The target was a DUF5678 domain-containing protein.

Target sequence: MGVMEPKEFWEDAKWGREHYAELQERYKDQWVAIVDKRVVSYGKNLKKVEEEAKKLTKKEHIYTTFVESGAAIY

Starting antibody Fv, numbered sequentially along each chain: VH: QVQLVQSGAEVKKPGASVKVSCKAFGYTFTDYLMHWVRQAPGQGLEWVGWIYPKSGYTNYAQKFQGRVTMTRDTSISTAYMELSRLRSDDTAVYYCARAGTLYFNFDIWGQGTMVTVSS VL: DIQMTQSPSSVSASVGDRVTIACRASESIGSYLNWYQQRPGKAPQLLIYAANKLQSGVPSRFSGSGSGTDFTLTINSLQPEDFATYYCQQTQSIQFTFGGGTKLEIK

In silico complex, binder last:
């Protein structure tokens, strides 16, 4: 625990940020799990999303983010 | 209410170590990165590193690699930064700051912990 | 590391003035730039993220612009509480870096 961050975690996080508009279009108001620069699972329940991603990819640590619907306009 | 509360000021001698704590309130601790940023008296902000509490993964500024260790205890929503082999130019206020994993924006900051290193 | 250069290092202005603060990156950072305000004796506070997105609760007199290497923070109609130091921060690289700061002082 407390080990150096794997490069792929940063790359998946950065990919998510760079493609966020596409994520909002497809997955708004859901959690997404991103592995190897791809959404591998999604849904309303974070634990289920993580468990499915771990099962599909056999990776222990999964980048996840919540995809918010569009920003409020004032 | 979302807030970060840090441990109190420390006075250390050169060569010692210091461990600063940062307790999170009002949000899910494991959903956000925790960054550490320092500010020497009268100087600008300097990024020290981050920890992702969910995984324990860390990334440190190159300048601090080998001297800093960031850890967390998810059972008490607390992050820690330990800086070793202290020298006088490590004298600074040390802040913890929460960041989202999307924009890495530091939207909530702790109050700061003054660490003074003097002989 | 990506170097962030802020200019000016300080600026004097009066309440009601319009002020712009510049931030330049040593290489392209896209739109991955945040702005922070730090009042004397206080922790920094987020103003702007992703170059031009206003943080919740920040007055609309603050705005950000730019992409690539050149960015500006603009404050329209300065208020007494705006006299502070302003920092930019790039988030393109995992080695995050801040600008040196711009101190905004009352004239």

Every structure and effect reported here came from a computed prediction of the interface, not from measurement.

The first design carried heavy Trp50Asn in CDR-H2, and the modelled interaction got weaker. The tryptophan had rested against target Glu5 and Phe9, whereas with asparagine the antibody could not be placed reliably. A small polar side chain probably could not replace the broad indole surface. The starting antibody remained the template, the best design so far and the basis for further mutations.

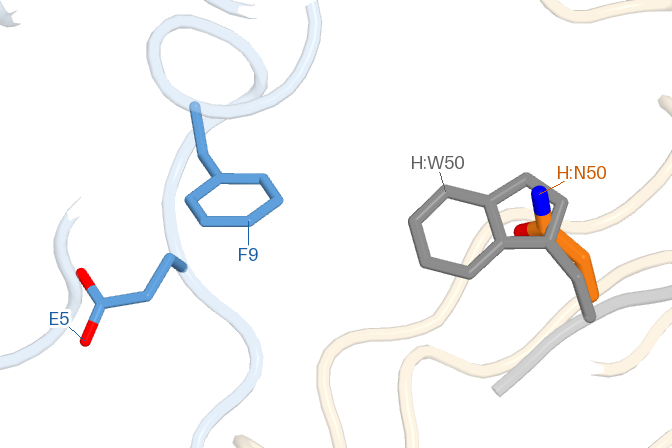
Heavy Trp50Asn beside target Glu5 and Phe9, with the old side chain gray, the new one orange and target residues blue. These views use one predicted model apiece and draw its polar contacts as dashes; a bond that most other predictions lack is treated as absent in the text.

Light Ile94Asp, in CDR-L3, was predicted to boost binding. Both side chains lay against target Trp10, so the local contacts did not explain the gain, although heavy Leu33 now reached target Phe9. This design became the template.

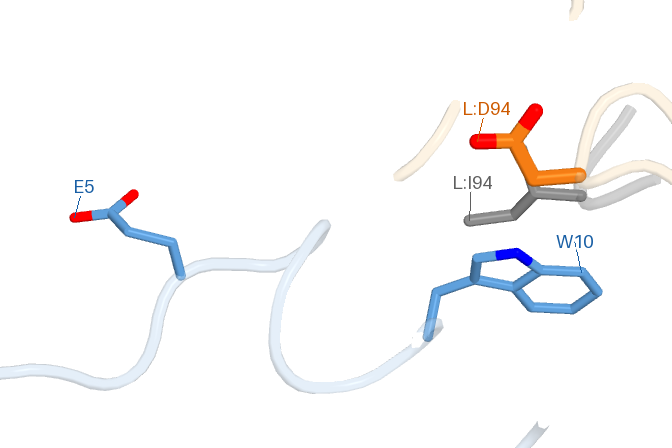
Light Ile94Asp with target Glu5 and Trp10.

With heavy Tyr57Leu/Leu102Ile, in CDR-H2 and CDR-H3, the modelled interface improved. Leu57 gave up the tyrosine's hydrogen bond to the target Met4 backbone but stayed against target Pro6 and Phe9, nonpolar partners suited to leucine. Ile102 retained target Arg17 and Tyr20 and added Thr65. Hydrogen bonds also appeared from heavy Ser55 to target His61 and from heavy Thr101 to target Thr65. Both mutations were carried forward.

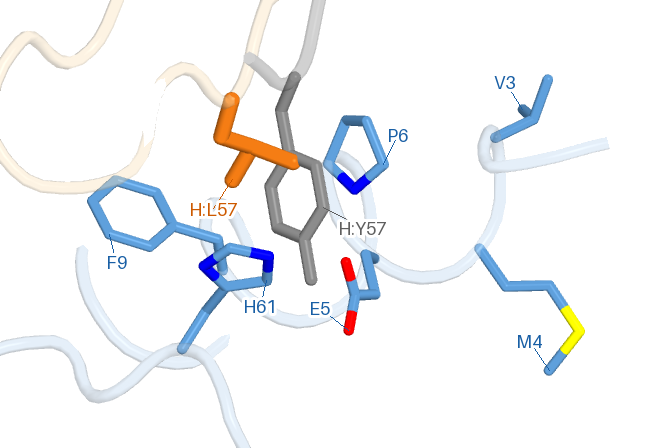
Heavy Tyr57Leu with target Met4, Pro6, Phe9 and His61.

Heavy Thr58Phe/Ile102Tyr made the modelled interaction much weaker. Phe58 reached target Met4, where threonine had only grazed Pro6. Tyr102 kept target Tyr20 but lost Arg17 and Thr65, and the newly gained hydrogen bonds disappeared. The ring may have been too bulky for position 102, though either mutation could have been responsible. Neither was kept.

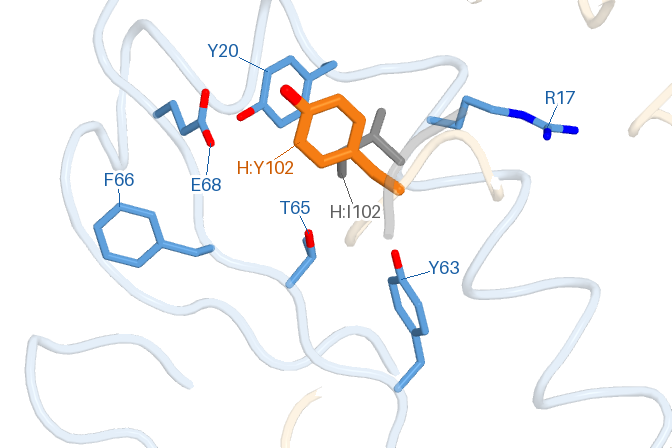
Heavy Ile102Tyr among target Arg17, Tyr20, Tyr63 and Thr65.

Light Thr91Tyr, in CDR-L3, was predicted to diminish binding, leaving the template unchanged. Threonine had hydrogen-bonded to target Arg17 through both backbone and side chain, while tyrosine merely leaned against it. Hydrogen bonds from CDR-H3 also rearranged. A small hydroxyl-bearing residue seemed better shaped to hold this arginine.

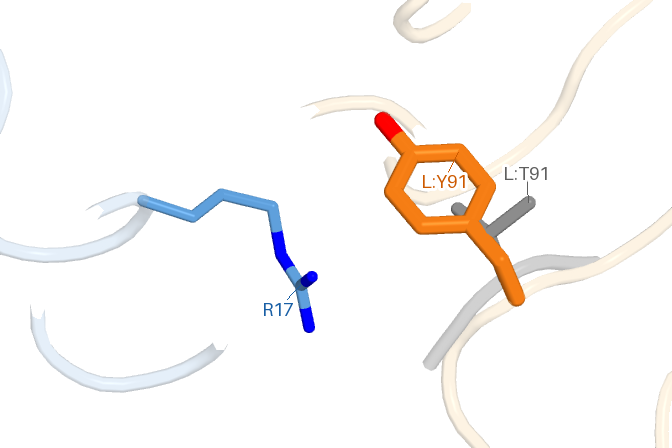
Light Thr91Tyr with target Arg17.

The next design introduced heavy Leu57Asn, and the modelled interface deteriorated sharply. Asparagine hydrogen-bonded to the target Met4 backbone but abandoned Pro6 and Phe9, and heavy Ser55 lost its bond to target His61. The new polar contact was apparently a poor exchange for nonpolar packing, and leucine stayed.

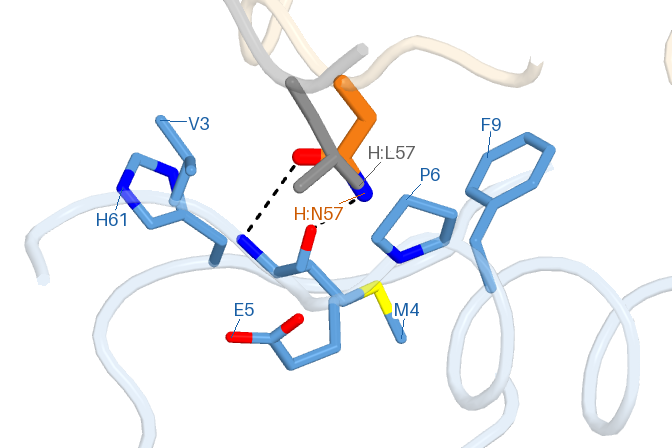
Heavy Leu57Asn near target Met4, Pro6, Phe9 and His61.

Heavy Ile102Asn/light Ser93Met was predicted to diminish binding greatly and was discarded. Heavy Ile102 had nestled among target Arg17, Tyr20 and Thr65, while light Ser93 had only brushed target Trp10. The new design gave no dependable arrangement of the complex. Losing the hydrophobic isoleucine was a plausible cause, but the methionine's effect could not be separated.

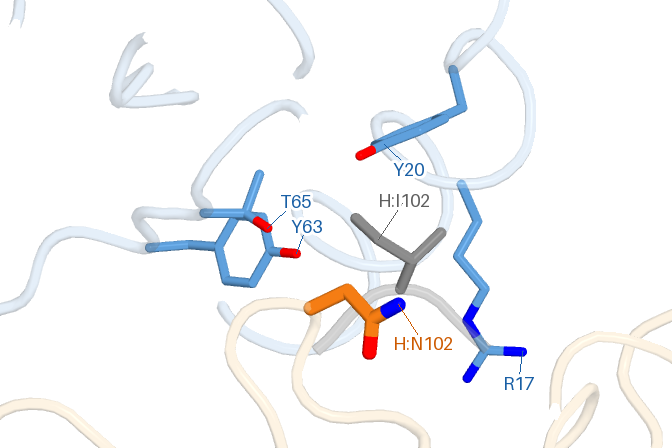
Heavy Ile102Asn with target Arg17, Tyr20, Tyr63 and Thr65.

After light Thr91Leu/Asp94Arg, the modelled interaction became far weaker. Leu91 lost the hydrogen bonds to target Arg17 and scarcely reached Trp10. Arg94 extended its contacts from target Trp10 to Pro6 and Lys7, and light Tyr32 gained a hydrogen bond to target Glu18. Releasing Arg17 or putting a positive charge near Lys7 may have outweighed these additions. The template was retained.

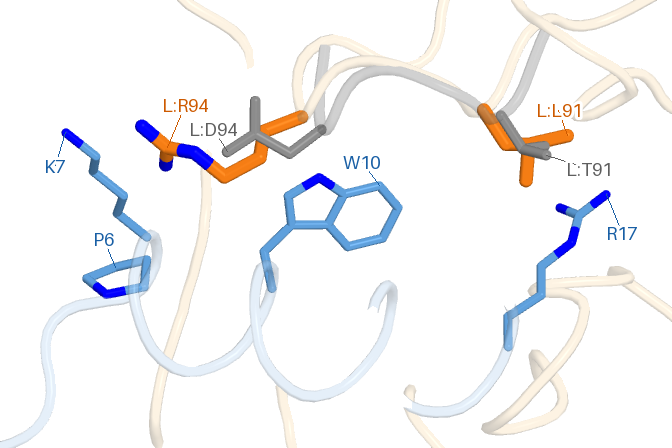
Light Thr91Leu/Asp94Arg with target Pro6, Lys7, Trp10 and Arg17.

Heavy Tyr52His/Ile102Glu caused the modelled interface to deteriorate severely and was dropped. In the template, Tyr52 covered target Phe9 and Ile102 met target Arg17, Tyr20 and Thr65; afterwards, the antibody's placement was uncertain. Glutamate can pair with arginine, but both mutations reduced hydrophobic surface, which may have mattered more.

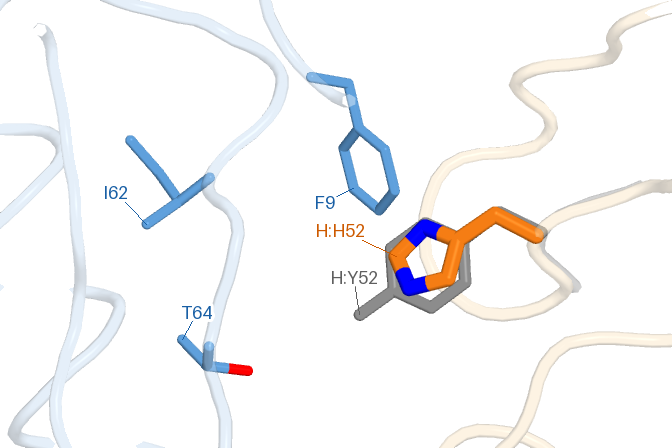
Heavy Tyr52His, laid onto the template's pose, with target Phe9, Ile62 and Thr64.

Heavy Ser55Arg/Leu57Met, both in CDR-H2, weakened the modelled interaction. Arg55 preserved the hydrogen bond to target His61 and added a salt bridge to Glu50, while Met57 kept target Pro6 and Phe9 and added Met4. These richer contacts did not explain the result, though immobilizing long, flexible side chains generally has a cost. The pair was set aside.

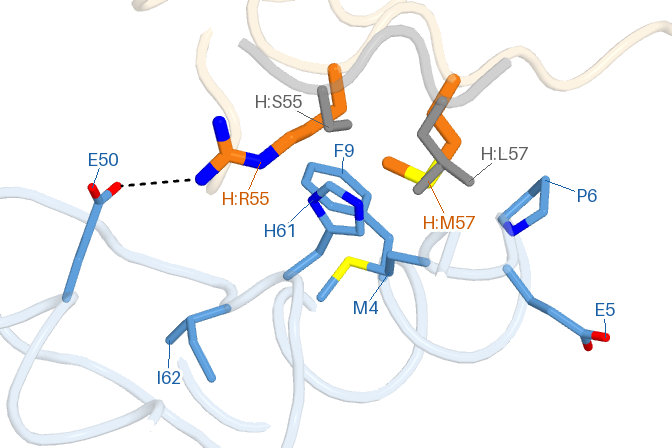
Heavy Ser55Arg/Leu57Met with target Met4, Pro6, Phe9, Glu50 and His61.

Heavy Leu57Tyr restored the starting residue and was predicted to diminish binding. Tyrosine lay along target Val3, Met4 and Glu5, bonding to the Met4 backbone instead of covering Pro6 and Phe9. Heavy Ser55 again lost its bond to target His61. This reversal isolated position 57, indicating that leucine contributed in its own right, and it remained in the template.

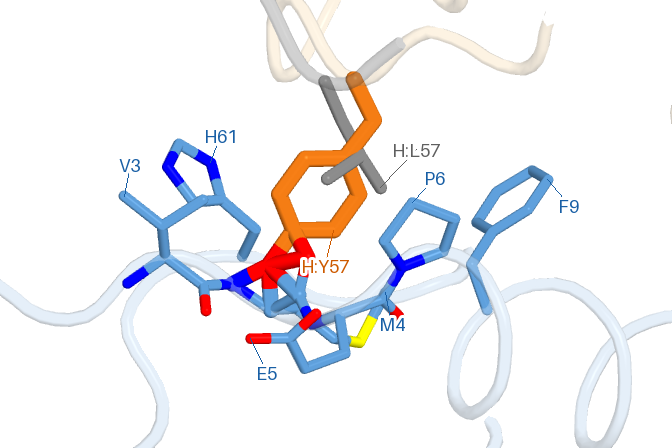
Heavy Leu57Tyr alongside target Val3, Met4, Glu5, Pro6 and Phe9.

With heavy Thr101Asn, in CDR-H3, the modelled interaction got stronger. The backbone hydrogen bond to target Tyr63 survived, but the bond to target Thr65 vanished, as did the contact between heavy Leu33 and target Phe9. The contacts offered no clear reason for the gain. This design became the template.

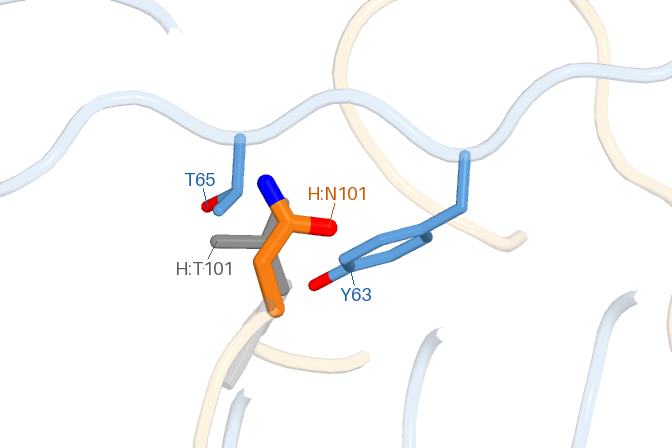
Heavy Thr101Asn with target Tyr63 and Thr65.

Heavy Asn105Ser, in the same loop, was predicted to diminish binding substantially and was not adopted. Neither residue made a persistent contact with the target. The asparagine might have supported the shape of CDR-H3, but the contacts could not establish this.

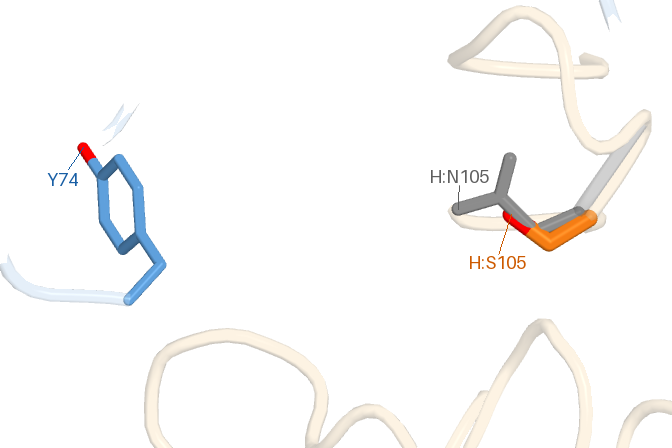
Heavy Asn105Ser with target Tyr74.

In the design carrying heavy Asn59Phe/light Gln92Trp, the modelled interface deteriorated markedly. Heavy Asn59 had sat against target Pro6, and light Gln92 had skimmed target Trp10, Lys14 and Arg17. No trustworthy binding geometry emerged with the aromatic replacements, perhaps because one or both lacked room. The template stood.

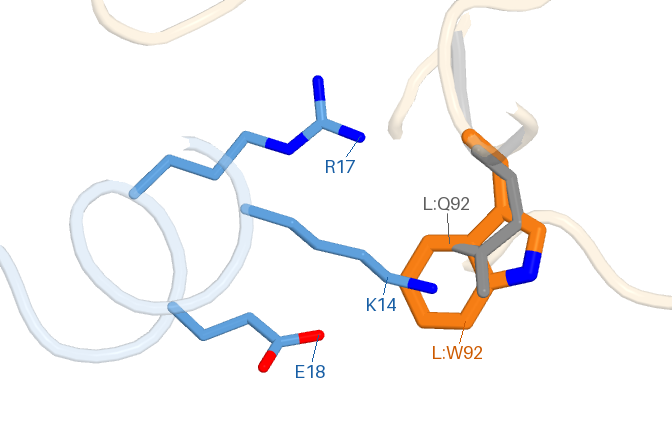
Light Gln92Trp near target Lys14, Arg17 and Glu18.

Heavy Asp31Asn, in CDR-H1, improved the modelled interface. Aspartate had made only glancing contact with target Trp31 and Leu46, whereas asparagine settled against that tryptophan. Heavy Tyr52 also gained a hydrogen bond to the target Ile62 backbone. A neutral amide probably suited this hydrophobic patch better than a charged carboxylate. The mutation joined the template.

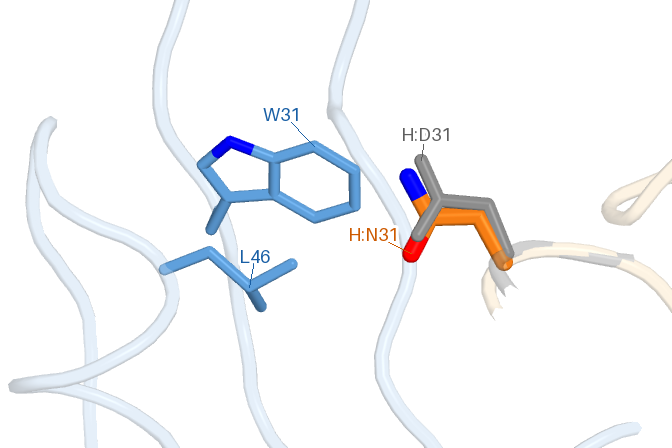
Heavy Asp31Asn with target Trp31 and Leu46.

Heavy Tyr52Phe/Tyr103Phe left the modelled interaction much weaker. Phe52 still covered target Phe9 but lacked the hydroxyl to bond with the Ile62 backbone. At heavy position 103, the ring shifted from target Ile73 to Arg17 and Tyr20. Either the missing bond or the shifted ring could have accounted for the loss, and both tyrosines stayed.

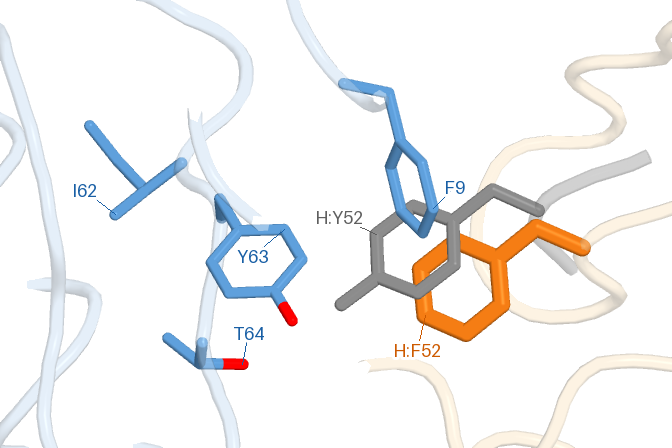
Heavy Tyr52Phe with target Phe9, Ile62, Tyr63 and Thr64.

Light Tyr32Phe, in CDR-L1, was predicted to diminish binding and was not kept. Both rings rested on target Arg17, so the contacts left the apparent value of the hydroxyl unexplained.

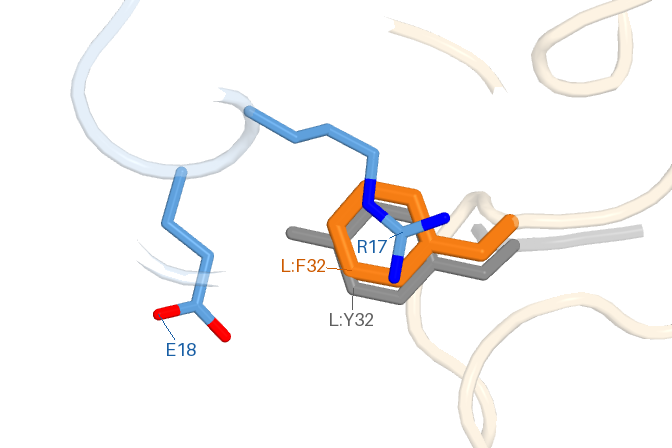
Light Tyr32Phe beside target Arg17 and Glu18.

With heavy Lys54Tyr, in CDR-H2, the modelled interface deteriorated greatly. Lysine had formed a salt bridge with target Glu50 and a hydrogen bond to Thr64. Tyrosine touched target Leu46 and hydrogen-bonded to Glu50, but a neutral ring probably could not replace the charge pairing. Heavy Tyr52 also lost its bond to target Ile62, and heavy Leu57 its contact with target Glu5. Lysine was retained.

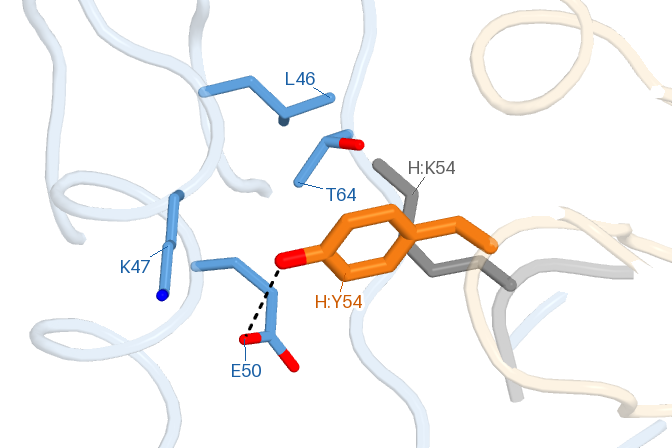
Heavy Lys54Tyr with target Leu46, Lys47, Glu50 and Thr64.

The best design combined heavy Asp31Asn/Tyr57Leu/Thr101Asn/Leu102Ile with light Ile94Asp. Its modelled interaction was far stronger than that of the starting antibody, and its interface was predicted with confidence.

Final sequence: VH: QVQLVQSGAEVKKPGASVKVSCKAFGYTFTNYLMHWVRQAPGQGLEWVGWIYPKSGLTNYAQKFQGRVTMTRDTSISTAYMELSRLRSDDTAVYYCARAGNIYFNFDIWGQGTMVTVSS VL: DIQMTQSPSSVSASVGDRVTIACRASESIGSYLNWYQQRPGKAPQLLIYAANKLQSGVPSRFSGSGSGTDFTLTINSLQPEDFATYYCQQTQSDQFTFGGGTKLEIK

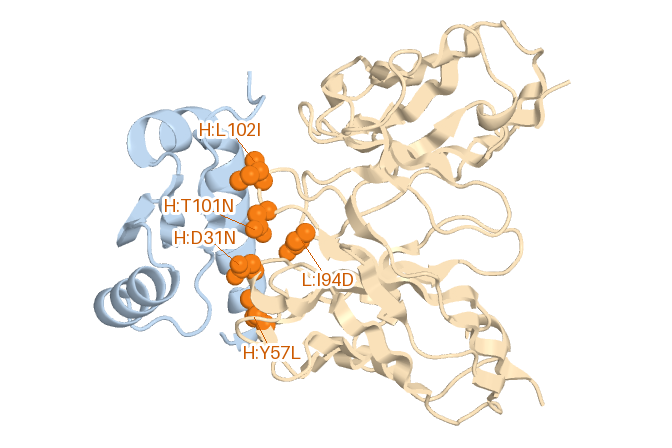
The whole final complex, with the target pale blue, the antibody pale orange and side chains that differ from the start as orange spheres.

Against this target, the predictions favored hydrophobic cover for target Pro6, Phe9 and Trp10. Heavy Trp50, Tyr52 and Leu57 surrounded Phe9, with leucine also covering Pro6, while heavy Phe104 and light Phe96 met Trp10. Around target Arg17, they favored a small hydrogen-bonding threonine at light 91 and tyrosine at light 32. A branched aliphatic residue appeared to suit heavy 102, although that position was never changed alone.

The preferred polar partners were a positive heavy Lys54 for target Glu50, a small heavy Ser55 for target His61 and probably the heavy Tyr52 hydroxyl for the target Ile62 backbone. Neutral asparagine was favored at heavy 31 and, for less evident reasons, at heavy 101 and 105, as was aspartate at light 94. The predictions generally disfavored polar replacements at heavy 50, 57 and 102, new bulky aromatics, and removal of tyrosine hydroxyls, even when such changes brought new contacts.